The starting design was an antibody Fv that sat against a largely helical surface of the HSR domain of mouse Component of Sp100-rs. All structures and binding outcomes described here were predicted by computation, and none came from an assay.

Target: GSPRMSTEQENTEMHLIECMLKHFKIQKVAISNAIRSTFPFLESLRDREFITGKMYEDLLDSCRSLVPVDKVIYRALEELEKKFDMTVLCKLFNEVNMEKYPDLNLLRRSFECGAK

Starting design: VH: QVQLVQSGAEVKKPGSSVKVSCKASGYTSDEDHIHWVRQAPGQGLEWMGIIIPSFDITYYNQRFKGRVTITADESTSTAYMELSSLRSEDTAVYYCARTDSGIDVILYWGQGTLVTVSS VL: DIVMTQTPLSLSVTPGQPASISCRSSQSAVQSDGEDYLHWYLQKPGQSPQLLIYKASNRLSGVPDRFSGSGSGTDFTLKISRVEAEDVGVYYCMQDPNLTATFGQGTKLEIK

Numbering is sequential along each chain; binder residues are marked VH or VL, and unmarked residues belong to the target. In CDR-H2, VH F55 lay against a mostly hydrophobic patch formed by M86, L89, C90, F93, R108 and F111. VH E31 formed salt bridges with R48 and K91, and VH D104 also paired with K91. CDR-L1 lay beside K83, and CDR-L3 met E13 and I17.

Design 1 combined VH E31W with VL N98M, and the predicted effect was strongly negative. The complex could not be modelled reliably. Tryptophan cannot reproduce the glutamate's salt bridges to R48 and K91, a plausible cost, but this could not be separated from the replacement of VL N98 beside E13 and I17. The starting design remained the parent sequence.

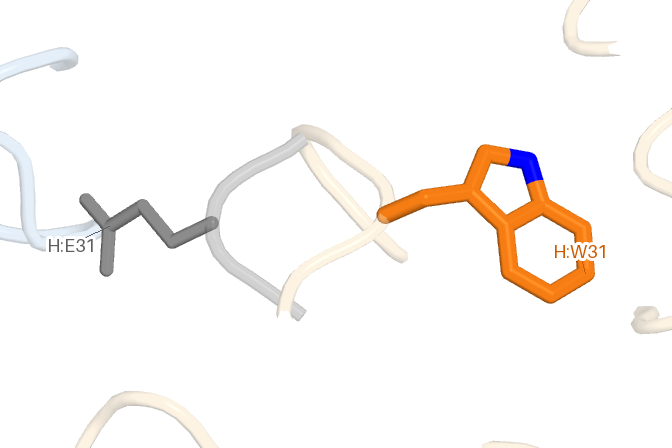
VH E31W, with the old binder overlaid on the new pose, the old side chain gray and the new orange; target residues, otherwise blue, were too distant to draw. The close-ups each come from a single predicted structure, whose polar contacts are dashed; only those that persist from model to model count as bonds in the text.

Design 2, VL P97Q, had an essentially neutral predicted effect. The CDR-L3 proline had only grazed E13, and glutamine found no lasting partner. Elsewhere, hydrogen bonds were both gained and lost. The substitution was not kept.

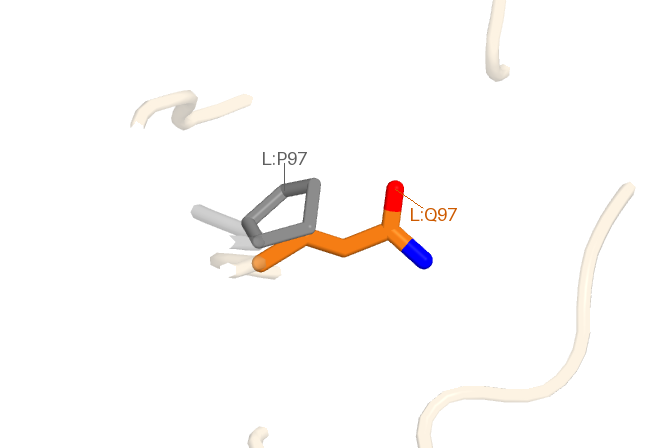
VL P97Q, with no target residue near enough to draw.

In design 3, VH D30N left the prediction about the same. Asparagine preserved the aspartate's contacts with N94 and E95 and added a hydrogen bond to the F93 backbone, but this brought no evident advantage, and the parent sequence stood.

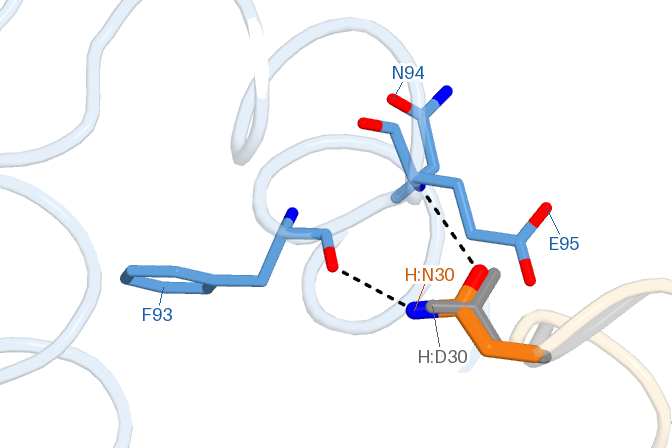
VH D30N with target F93, N94 and E95.

Design 4 introduced VL S32P, with a slightly positive predicted effect. Serine had skimmed K82, K83 and F84, whereas proline rested against K83. Its ring may have supplied a little nonpolar surface or steadied CDR-L1. This design became the parent sequence.

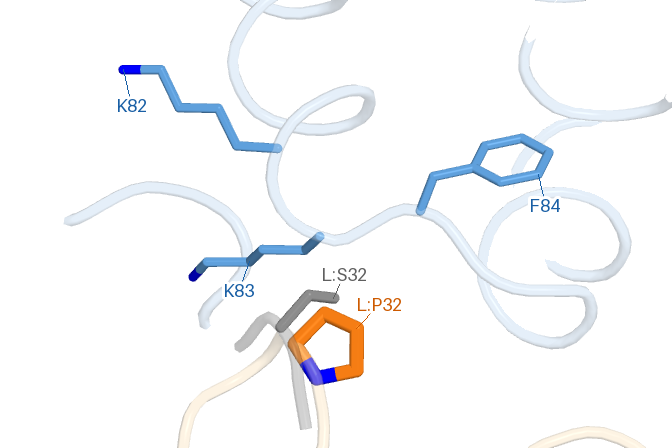
VL S32P beside target K82, K83 and F84.

For VL T100S, design 5, the predicted effect was positive. Threonine had scarcely reached E13, while serine hydrogen-bonded to it through both backbone and side chain. Removing the methyl group while keeping the hydroxyl probably eased the approach to this glutamate. VH H33 also gained contact with M86, and the substitution was carried forward.

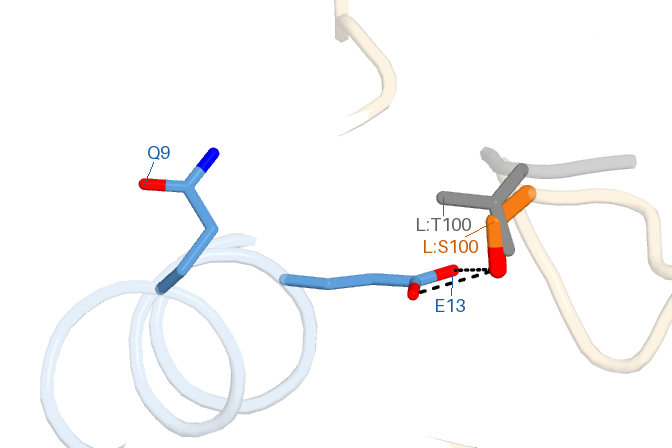
VL T100S with target Q9 and E13.

Design 6 paired VH S54L with VH I57L and had a slightly positive predicted effect. VH L54 retained the serine's backbone hydrogen bond to R108 and added packing against C90, F93 and R108. VH L57 kept the isoleucine's contact with M86 and also reached A115. Fuller coverage of the hydrophobic patch was a likely explanation, although neither substitution was tested alone. Both entered the parent sequence.

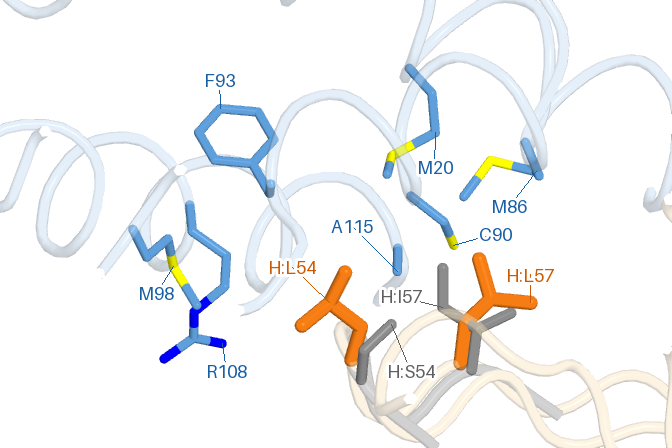
VH S54L and VH I57L among target residues including M86, C90, F93, R108 and A115.

Together, VH E31D and VL A101S were predicted to be roughly neutral in design 7. The shorter acid held the salt bridge to K91 but lost that to R48, and it lay against C90 and N94. Neither alanine nor serine at VL 101 engaged the target consistently. The pair was set aside.

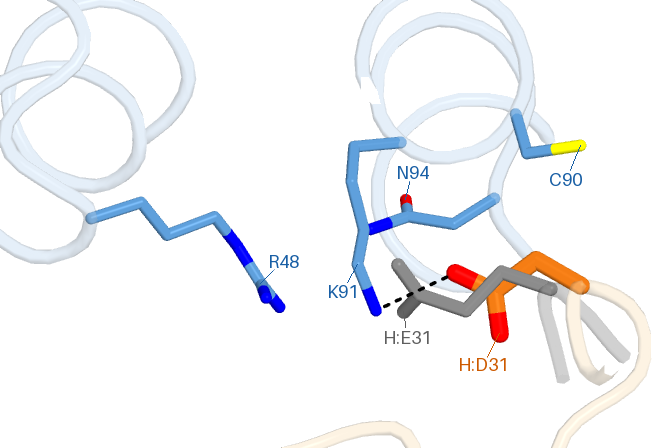
VH E31D with target R48, C90, K91 and N94.

Design 8 carried VH D30S, whose predicted effect was positive. Aspartate had touched N94 and hydrogen-bonded to the E95 backbone, but had also placed a negative charge near that glutamate. Serine kept only the packing against E95. Relief of repulsion may have helped, yet uncharged asparagine had brought no gain in an earlier background, so small size or context probably mattered too. Serine was retained.

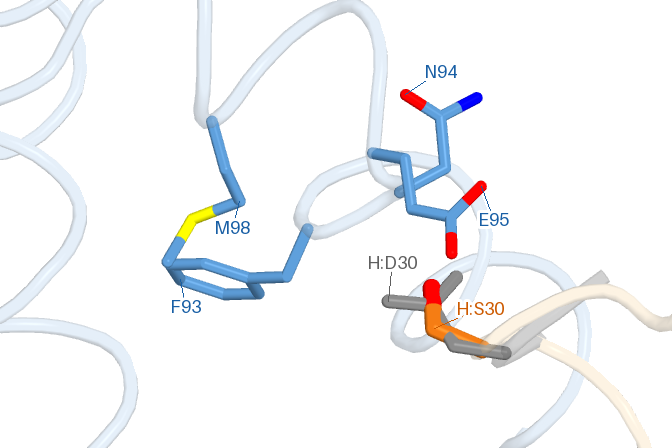
VH D30S near target F93, N94, E95 and M98.

In design 9, VH E31D with VH L54I gave a negative predicted effect. Aspartate still paired with K91 but lacked the glutamate's hydrogen bond to N94. Isoleucine kept the C90 contact and the backbone hydrogen bond to R108, while losing leucine's packing against F93 and R108. Because VH E31D had been tolerated in design 7, the β-branched isoleucine seemed the likelier cause, though it was not isolated. Neither was adopted.

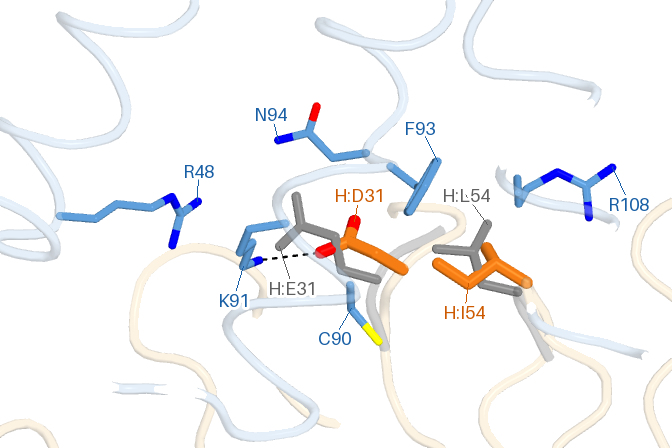
VH E31D and VH L54I with target R48, C90, K91, F93, N94 and R108.

The predicted effect of VH F55L, design 10, was slightly negative. Phenylalanine had spanned M86, L89, C90, F93, R108 and F111, but leucine reached only L89. The smaller side chain apparently could not replace the broad ring, although new contacts elsewhere, including VH N61 with Q9, may have softened the loss. The parent sequence was unchanged.

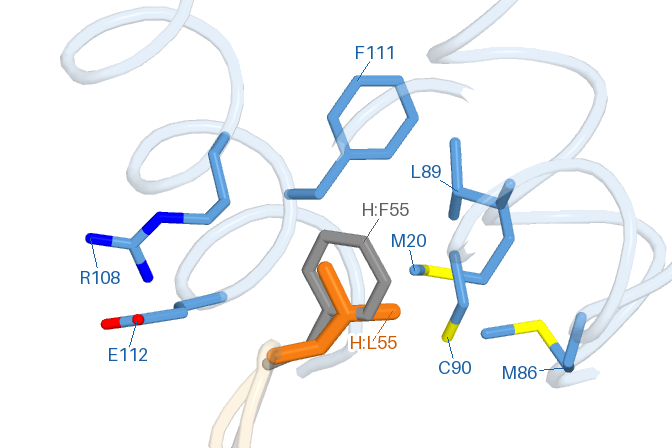
VH F55L facing target residues including M86, L89, C90, R108 and F111.

Design 11 joined VH F55M to VH Y59N, with a strongly negative predicted effect. Methionine retained only L89 and F111 from the phenylalanine's patch. Asparagine hydrogen-bonded to Q9 but gave up the tyrosine's packing against T12 and E13. Removing both aromatic rings plausibly left CDR-H2 poorly supported, though the share of each was unresolved. Both substitutions were discarded.

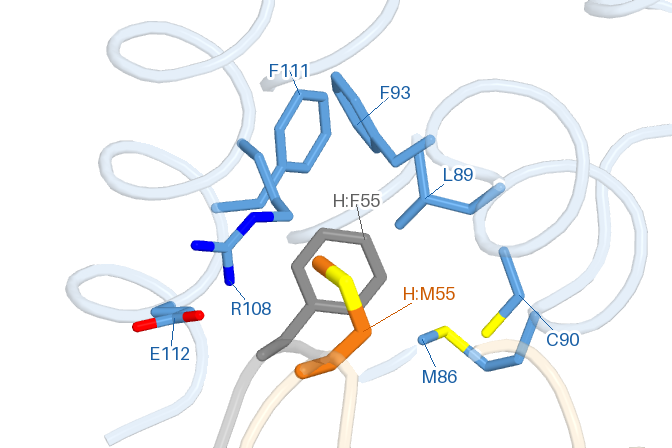
VH F55M with target M86, L89, C90, F93, R108, F111 and E112.

For design 12, VL Q31R plus VL D33N, the predicted effect was positive. Glutamine had lacked a stable partner, whereas arginine formed a salt bridge with D85 and a hydrogen bond to T87. Asparagine lay against K83 as aspartate had. The contacts pointed to the long, cationic arginine, without excluding a contribution from VL N33. The pair joined the parent sequence.

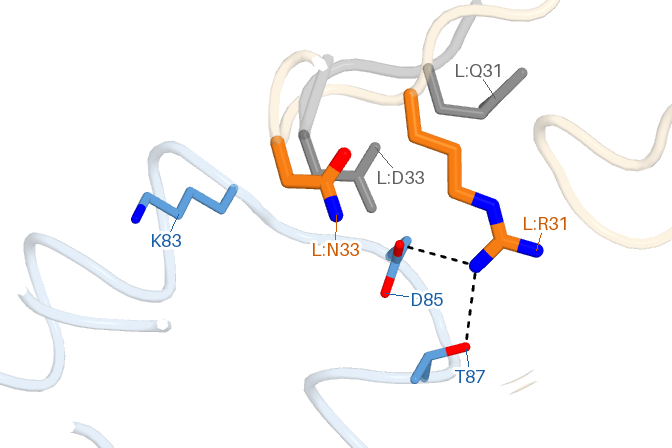
VL Q31R and VL D33N beside target K83, D85 and T87.

Design 13, VH H33Q, produced no appreciable predicted change. Histidine had rested on M86, while glutamine only brushed M86, T87 and C90, suggesting that the ring's contact contributed little. The parent sequence kept histidine.

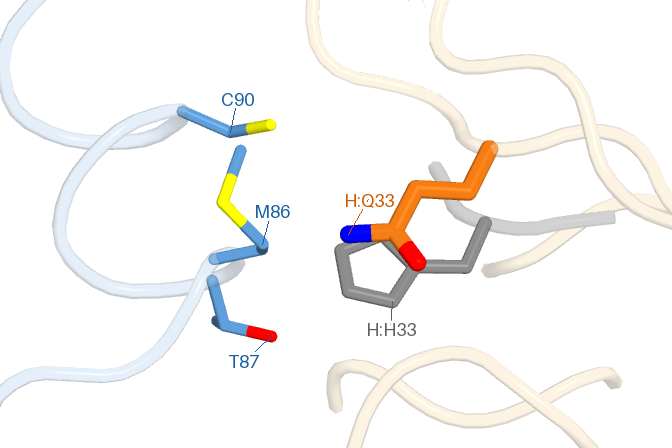
VH H33Q with target M86, T87 and C90.

VL N98G, in design 14, was also about neutral in the prediction. Asparagine had lain against E13, and glycine made only glancing contact with E13 and I17. The side chain thus appeared dispensable, but the substitution was not carried forward.

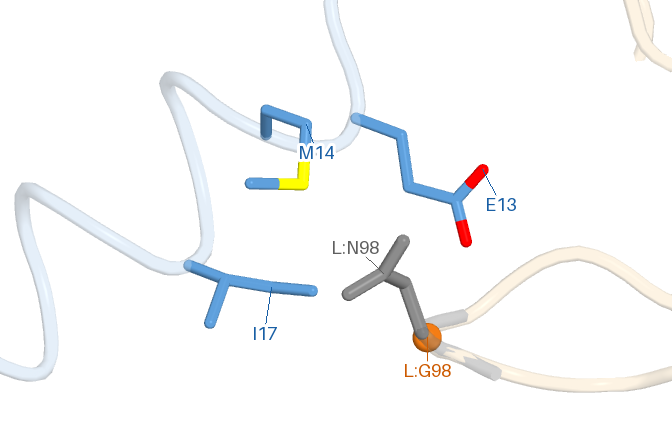
VL N98G near target E13, M14 and I17.

Design 15 combined VH S30D and VH E31D, with little net predicted effect. VH D30 regained both its hydrogen bond to the E95 backbone and its proximity to that residue's negative charge. VH D31 kept the K91 salt bridge but lost R48 and N94. Design 8 would have suggested a penalty, and the contacts did not explain its absence. The parent sequence stood.

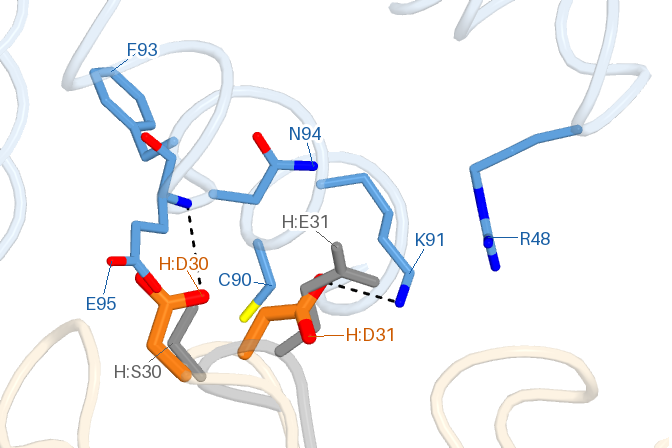
VH S30D and VH E31D with target R48, C90, K91, F93, N94 and E95.

In design 16, VL R31H had a negative predicted effect. Histidine touched and hydrogen-bonded to D85, but arginine's salt bridge to D85 and hydrogen bond to T87 were gone, and VH E31 lost contact with N94. A shorter, largely uncharged side chain seemed a poorer partner for this acidic site, and arginine was kept.

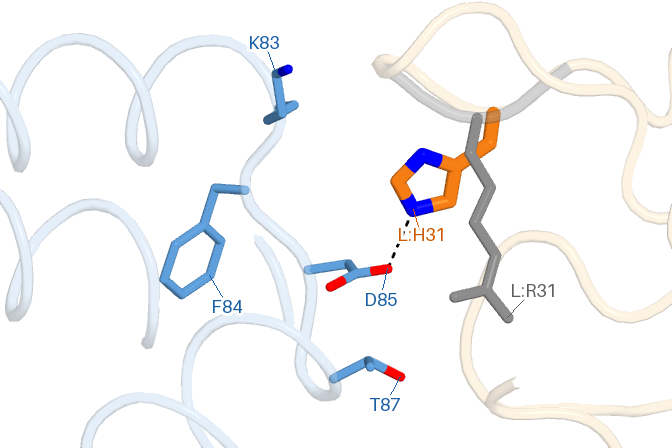
VL R31H beside target K83, F84, D85 and T87.

Design 12 was the best overall, with a confidently modelled interface and predicted binding far more favorable than that of the starting design. It carried VH D30S, VH S54L, VH I57L, VL Q31R, VL S32P, VL D33N and VL T100S.

Final design: VH: QVQLVQSGAEVKKPGSSVKVSCKASGYTSSEDHIHWVRQAPGQGLEWMGIIIPLFDLTYYNQRFKGRVTITADESTSTAYMELSSLRSEDTAVYYCARTDSGIDVILYWGQGTLVTVSS VL: DIVMTQTPLSLSVTPGQPASISCRSSQSAVRPNGEDYLHWYLQKPGQSPQLLIYKASNRLSGVPDRFSGSGSGTDFTLKISRVEAEDVGVYYCMQDPNLSATFGQGTKLEIK

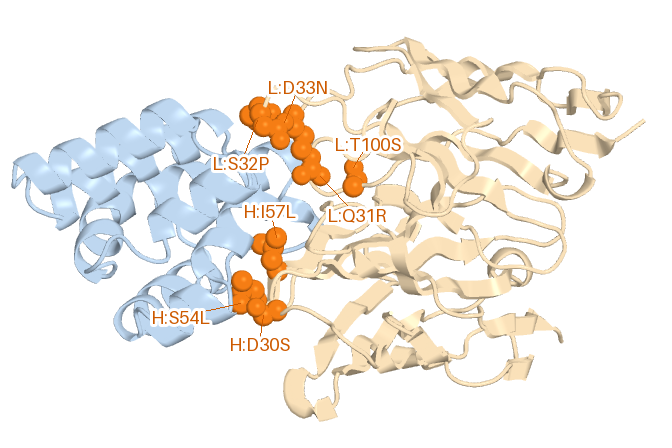
The whole final complex, with the target pale blue, the binder pale orange and side chains that differ from the start as orange spheres.

Overall, the predictions favored a hydrophobic CDR-H2 flanked by matched polar contacts. At its center were an aromatic ring at VH 55, over the patch around L89, F93 and F111, and leucines at VH 54 and VH 57, which were introduced together. Around it, the preferred designs had acids at VH 31 and the unvaried VH 104 facing K91, arginine at VL 31 reaching D85 and T87, proline at VL 32 against K83, and small serines at VL 100 and VH 30 beside E13 and E95, respectively. VH 33, VL 97 and VL 98 tolerated the single substitutions tried. The predictions disfavored leucine at VH 55, mildly, and histidine at VL 31. On the evidence of paired substitutions only, they also argued against isoleucine at VH 54, tryptophan at VH 31, and removing the rings at VH 55 and VH 59 together.